How does a protein grip a surface where greasy side chains, acidic groups and the backbone of a strand all lie close together? That is the problem posed by this site on an Immunity protein 63 domain-containing protein from Acinetobacter, approached here with a nanobody. All structures and binding outcomes below are predictions, with no experiment behind them.

The target, possibly one domain of the full protein: MANSLELESLVNKLISTYLLKGIQPDDLATALFEEEYEEFIITKNRTTDVLVVKLSFFEINDEDISTLHKFRYTYEMSTKTLIKIEQSIGAGKFKIQWDRSIVIQELMSSIGNLISPEDFKKMYLDNLPKDVSSKLYLVA

The starting nanobody: QVQLQESGGGLVQPGGSLRLSCAASGTDFVIYSMGWYRQAPGKERELVASITGLNETDYAESVEGRFTISRDNVKNTLYLQMNSLKPEDTAMYYCRDEVLRSWGQGTQVTVSS

The two are predicted to dock like this:
Amino acid sequence: MANSLELESLVNKLISTYLLKGIQPDDLATALFEEEYEEFIITKNRTTDVLVVKLSFFEINDEDISTLHKFRYTYEMSTKTLIKIEQSIGAGKFKIQWDRSIVIQELMSSIGNLISPEDFKKMYLDNLPKDVSSKLYLVA
Amino acid sequence: QVQLQESGGGLVQPGGSLRLSCAASGTDFVIYSMGWYRQAPGKERELVASITGLNETDYAESVEGRFTISRDNVKNTLYLQMNSLKPEDTAMYYCRDEVLRSWGQGTQVTVSS
Repeated sequence: MANSLELESLVNKLISTYLLKGIQPDDLATALFEEEYEEFIITKNRTTDVLVVKLSFFEINDEDISTLHKFRYTYEMSTKTLIKIEQSIGAGKFKIQWDRSIVIQELMSSIGNLISPEDFKKMYLDNLPKDVSSKLYLVA
Repeated sequence: QVQLQESGGGLVQPGGSLRLSCAASGTDFVIYSMGWYRQAPGKERELVASITGLNETDYAESVEGRFTISRDNVKNTLYLQMNSLKPEDTAMYYCRDEVLRSWGQGTQVTVSS
């Protein structure tokens, strides 16, 4: 059973997710002199079109114990878009905090429960701005 | 740049409930991990609850089962539902963007008979 408000909300979130750039490396780097980063490292891989920002800092917990937090920000260089955010706390493994592909996949699954792929193409893809519809069309 | 504003605090009797809200302004709210922290007088701020951009949650042991963190990405609002409140929950409560390490101004919760 389709709910037009629910479908519209899901489609808007999908569009927003595709258009999001996310926090940029220069925004993160603005805090370098005013924040106590232990490390701030940028690496590029031209073959995979990936840029990774690794940074770390200490955070004090409720027991006044200092714990090292590590973040990994992965970007698609050609589009300057954030792909995922990962975090490790102390000796812990890196855990995904946000991943564009996972969010898109979950949104597309929810949309598919409300509307057929054919109707989705006609109602939304053909009527969206080109820069948005071309990105959605590539996924679909 | 995220701006955070908490609301919903107040005075409540033990066993009562409150729902805190944190309104966020910014285009990237939905992707960042968010947290609720609290600070009682004379104590350090402590993490109460956290939620990731994939909606995975974690809670301090002292509040697990009583508090629920959630987010509404349509309204760009973070929530903390606090049930079965105790006097030791009395504190200033802050929301935080864990990526930018930005804080709200806080909302006071006082649990007193």

Residues are numbered sequentially along each chain, not by an antibody scheme. Each step makes one substitution in the template, the best design so far, and is judged against it.

What happens with L54A? The binder's L54, in CDR2, packs against the target's I96, W98 and I102 and forms a backbone-to-backbone hydrogen bond with target Q97. The variant scores far below the template. It has no reliable pose, but alanine plausibly leaves too little side chain to cover this hydrophobic patch.

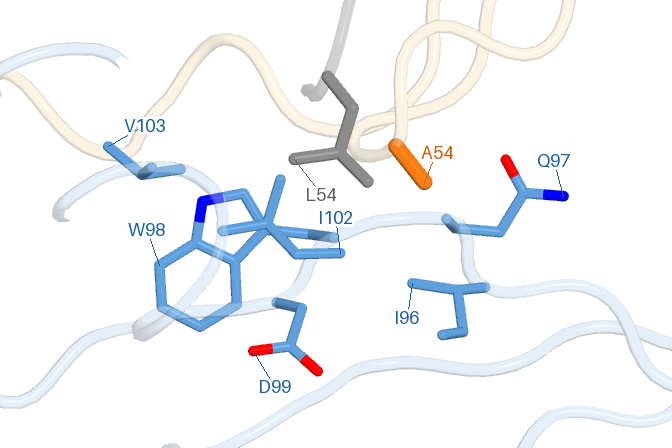
L54A beside target I96, Q97, W98 and I102, with the old side chain in gray, the new one in orange and target residues in blue. Each close-up shows one of several predicted models, with close polar atoms joined by dashes; only those that persist from model to model count as bonds in the text.

How does L54F fare, putting an aromatic ring where leucine meets target I96, W98 and I102? It is a much poorer predicted binder. The model cannot place it with confidence. Phenylalanine is both larger and hydrophobic, so the inference is that shape matters here as well as greasiness.

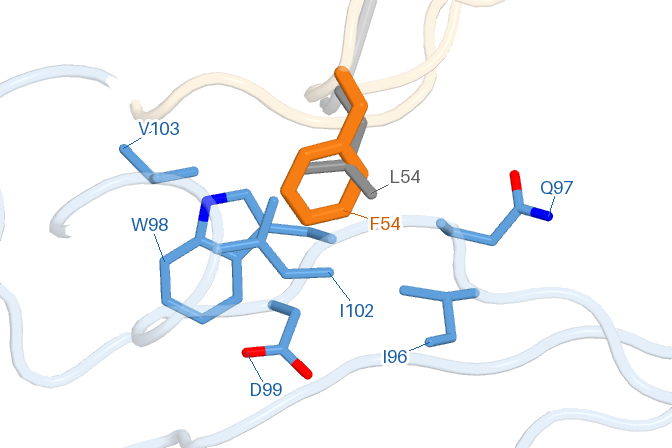
L54F laid onto the earlier design's pose, near target I96, W98 and I102.

What does I31M do in CDR1, where the binder's isoleucine rests on target L20, L82 and W98? It underperforms in silico. Methionine only grazes W98, and although the binder's Y32 picks up target L82 and W98 and its S33 packs on Q97, its L54 loses the backbone bond to Q97. An unbranched, flexible chain may sit less securely in this cluster.

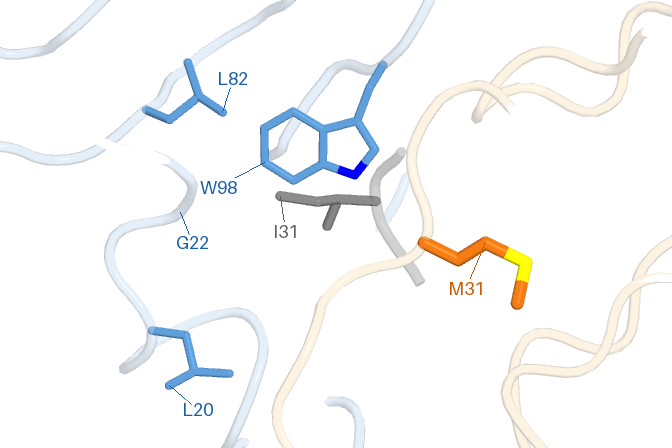
I31M with target L20, G22, L82 and W98.

Where does L54M rank, with a side chain of similar volume facing target I96, W98 and I102? It is expected to be a weaker binder, though the drop is smaller than with alanine or phenylalanine. Its pose is uncertain. Methionine perhaps supplies the bulk of leucine without the forked shape.

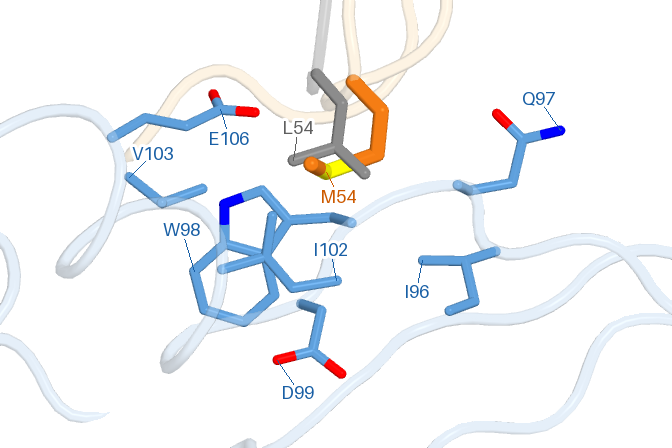
L54M with target I96, W98, I102 and their neighbors.

What follows when L54E brings a carboxylate to the leucine's place against target I96, W98 and I102? The design scores far below the template. No dependable pose emerges; a likely cause is the cost of stripping water from a charge against a nonpolar patch.

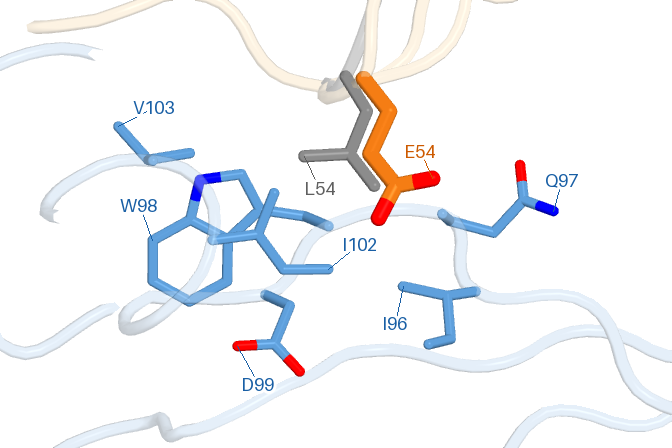
L54E overlaid on the earlier design's pose, beside target I96, W98 and I102.

What is the effect of I31V, which trims one carbon from the binder side chain touching target L20, L82 and W98? On this template, it is a much poorer predicted binder. With no trustworthy pose, there are no contacts to explain why so small a change costs so much.

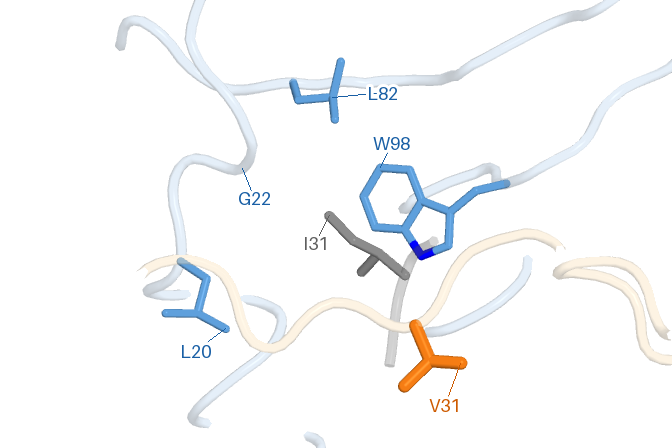
I31V with target L20, G22, L82 and W98.

How does Y32F compare, removing the hydroxyl from a CDR1 tyrosine that lies against target I23? It scores about level with the template and is not kept. Phenylalanine still packs on I23. The binder's D28 gains a hydrogen bond to that residue's backbone and its I31 gains packing there, while its L54 loses target I96. The hydroxyl appears dispensable.

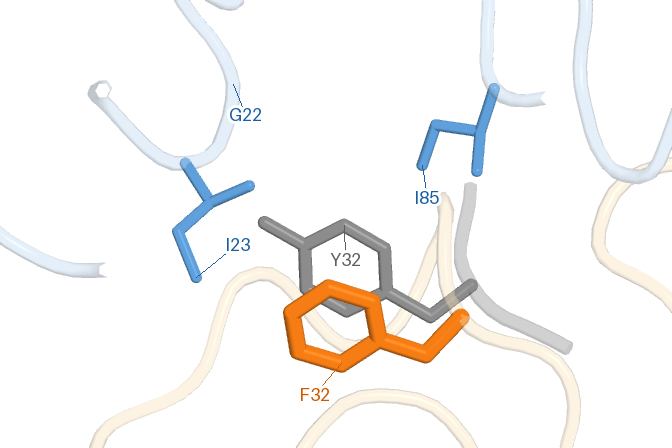
Y32F with target G22, I23 and I85.

What comes of V99Q in CDR3, where the binder's valine packs against target I23 and Y73? It outperforms the template in silico and takes its place. Glutamine hydrogen-bonds to target Y73 and packs on I85, although the binder's L54 loses touch with target I96. The longer side chain probably helps by giving the tyrosine a polar partner while laying its carbons on a nonpolar surface.

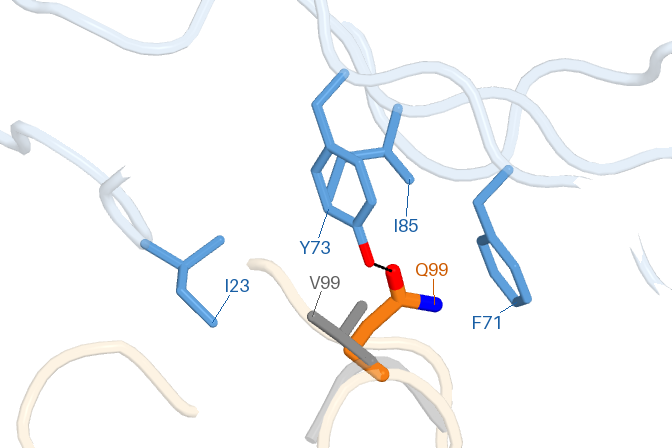
V99Q with target I23, F71, Y73 and I85.

What does R101Y do to this Q99 template? The binder's R101, also in CDR3, forms salt bridges with target E35 and E59 and packs on E35 and F57. The variant is expected to be a far weaker binder. Tyrosine retains the packing but neither salt bridge, which suggests that positive charge is the main contribution at this acidic spot.

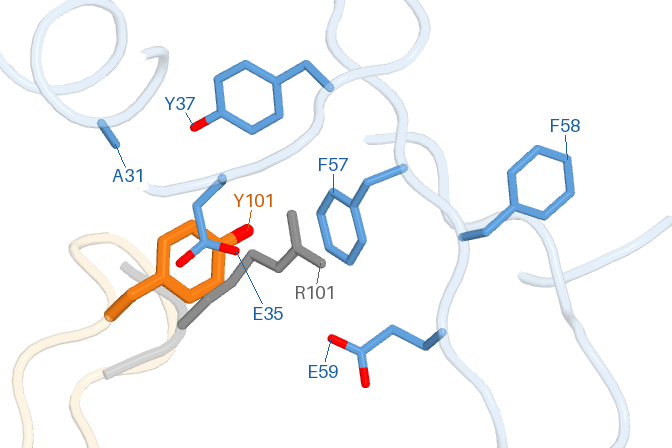
R101Y with target E35, Y37, F57 and E59.

And Q99P, replacing the binder glutamine that bonds to target Y73 and leans on I85? It scores far below the template. Proline packs on Y73 but loses the hydrogen bond and the I85 contact, and the binder's L54 regains target I96. The lost reach and polar group are likely causes, and proline may also constrain the loop.

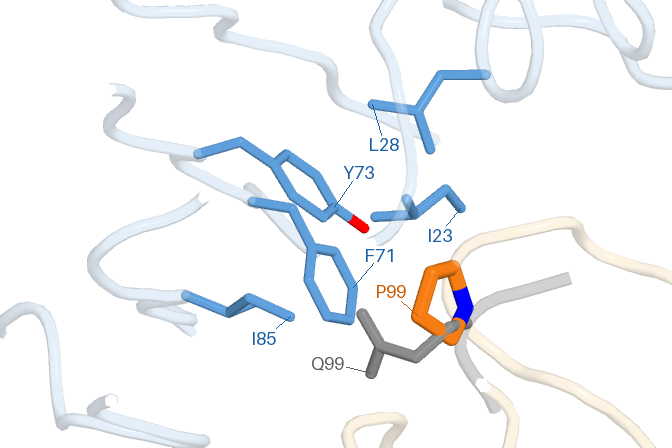
Q99P with target I23, L28, Y73 and I85.

How does L54W perform? In the current template, the binder's leucine packs on target W98 and I102 and keeps its backbone bond to Q97. The variant underperforms badly in silico. Its placement is unreliable, but the broad indole ring is presumably too bulky to fit beside the target's strand.

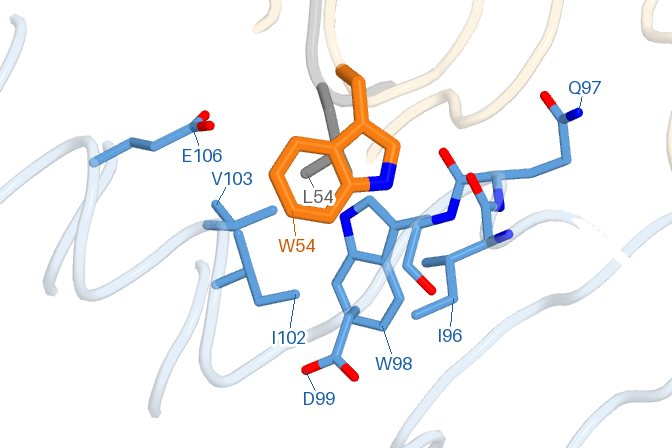
L54W with target Q97, W98, I102 and their neighbors.

What does L54F give now that Q99 is present and the binder's leucine touches target Q97, W98 and I102? It is again a much poorer predicted binder. The pose remains unresolved, and the same result on two templates points to a local mismatch with the ring.

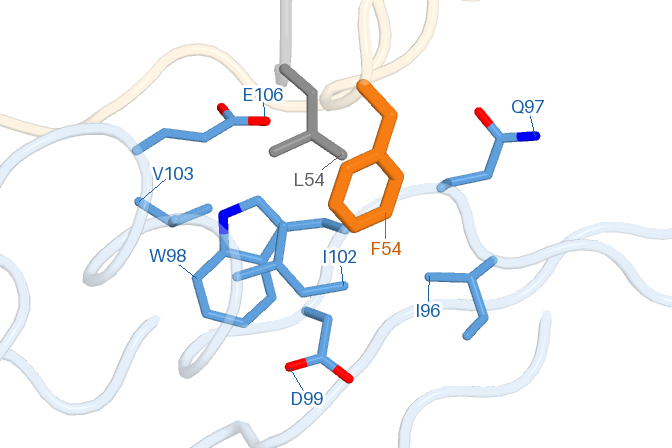
L54F with target Q97, W98, I102 and their neighbors.

Where does R96Y land, changing the CDR3 arginine that forms a salt bridge with target E59? It scores far below the template. The model finds no convincing pose. Tyrosine cannot balance the glutamate's charge, a plausible explanation, though its ring could also disturb the base of the loop.

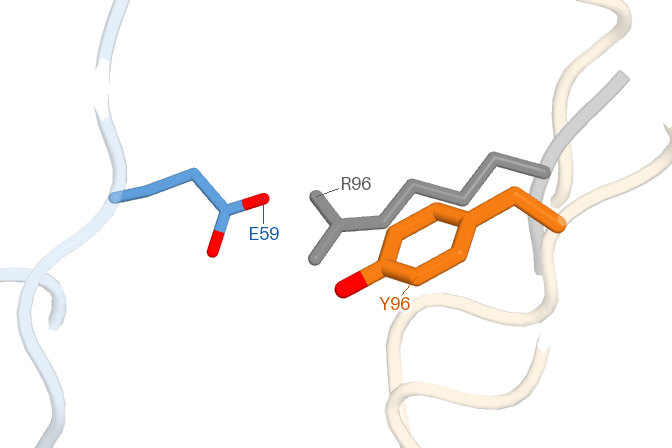
R96Y with target E59.

What is the result of Y32T? In this template, the binder's tyrosine hydrogen-bonds to the backbone of target I23 and packs on I23 and I85. The variant is a better predicted binder and becomes the template, carrying T32 and Q99.

Threonine itself makes no lasting contact with the target. Instead, the binder's D28 bonds to the I23 backbone, its Q99 packs on I23, and its L100 moves from I23 to target D27. Since phenylalanine made little difference, the gain may come from removing the ring and letting neighboring residues settle.

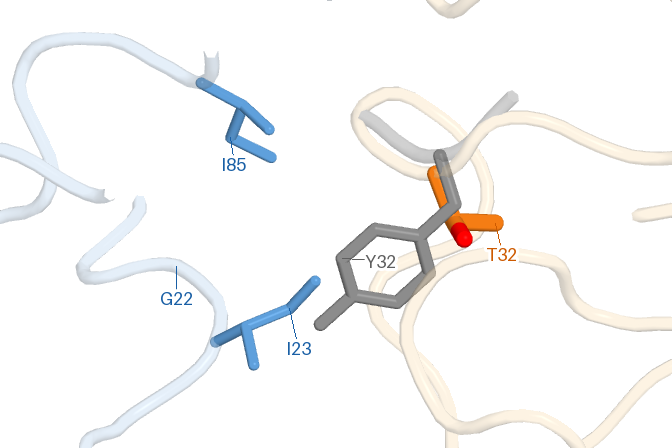
Y32T with target G22, I23 and I85.

How about E56D, shortening a CDR2 glutamate that only brushes target I96? The predicted binding is essentially unchanged, and the template stays. Aspartate is just as loosely engaged with I96, so side-chain length seems to matter little at this edge of the interface.

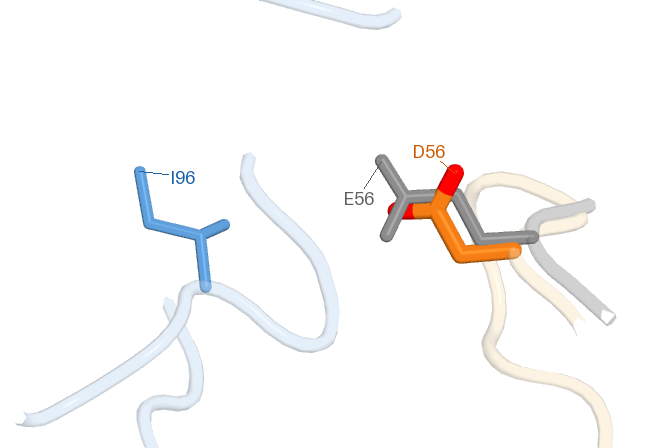
E56D with target I96.

What happens when Q99V restores the original valine alongside T32? The binder's glutamine now packs on target I23 and I85 and hydrogen-bonds to Y73. The variant is expected to be a much weaker binder. Valine touches only Y73, and the binder's L100 loses target D27. Like proline, valine is short and nonpolar, which supports the idea that this position needs reach and a hydrogen-bonding tip.

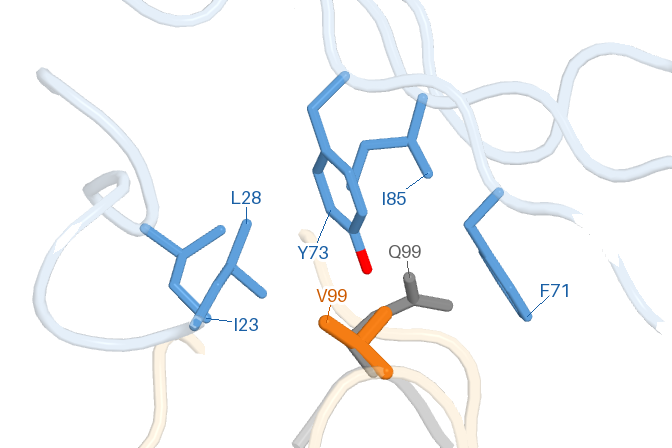
Q99V with target I23, L28, Y73 and I85.

What does S33G change, deleting the CDR1 serine side chain that hydrogen-bonds to target Q97? It performs on a par with the template in silico and is not adopted. Glycine has no persistent target contact, so the serine's bond apparently adds little, perhaps because water can serve Q97 equally well.

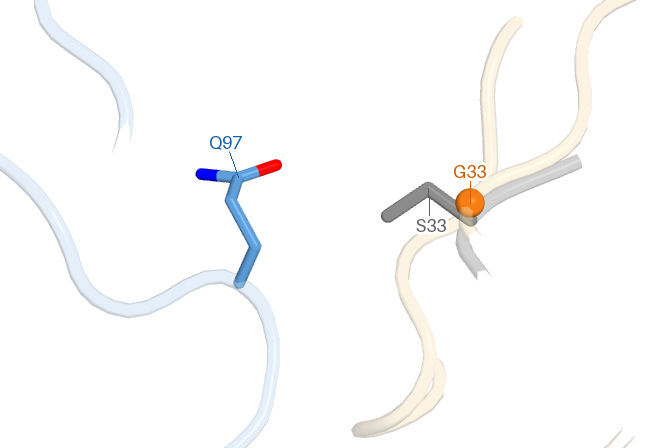
S33G with target Q97.

How does I31V fare with T32 and Q99 in place, where the binder's isoleucine packs on target L20, G22, L82 and W98? It scores above the template and replaces it. Valine gives up G22, keeps the other three and adds target I23 and I85, while the binder's D28 gains packing on I23.

The same substitution was strongly unfavorable in the starting design. Possibly the smaller residue at neighboring position 32 lets valine nestle further into the cluster, but valine was never tried with T32 or Q99 alone, so neither can take sole credit.

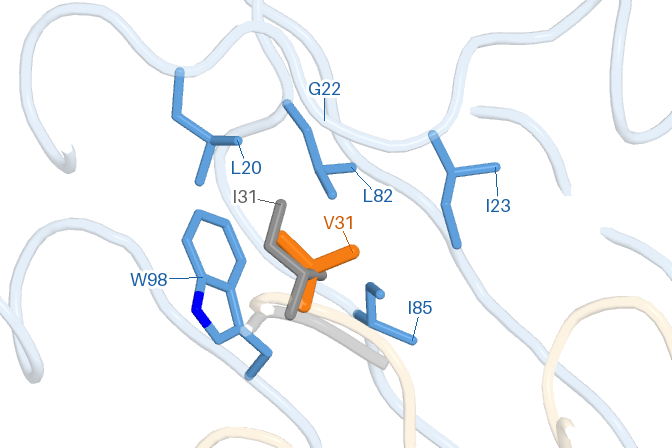
I31V with target L20, I23, L82, I85 and W98.

The best design overall combines I31V, Y32T and V99Q. It is a far better predicted binder than the starting nanobody, and its interface is modelled with confidence.

Its sequence: QVQLQESGGGLVQPGGSLRLSCAASGTDFVVTSMGWYRQAPGKERELVASITGLNETDYAESVEGRFTISRDNVKNTLYLQMNSLKPEDTAMYYCRDEQLRSWGQGTQVTVSS

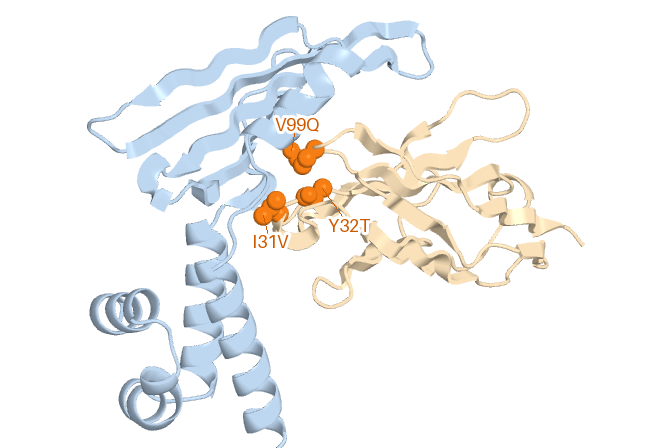
The whole final complex, with the target in pale blue, the binder in pale orange and the side chains that differ from the start as orange spheres.

What, then, does this target want from a binder? The predictions favor two well-fitted aliphatic contacts. Leucine at binder position 54 lies against target W98 and I102, next to a backbone bond from binder G53 to target Q97; the smaller, aromatic, flexible and charged replacements tried all score lower. Position 31 suits a compact, branched side chain against target L20, I23, L82, I85 and W98. Valine is favored there once T32 and Q99 are present, whereas isoleucine beats both valine and methionine in the starting design. At position 32, threonine is preferred to tyrosine, despite making no steady contact.

In CDR3, the predictions favor glutamine at 99, long enough to pack on target I23 and I85 while hydrogen-bonding to Y73, and arginines at 96 and 101 facing the target's acidic E59 and E35. Binder positions 33 and 56 tolerate the small changes tried. The predictions argue against replacing L54, putting valine or proline at 99, exchanging either arginine for tyrosine, and assuming that a substitution behaves the same way on every template.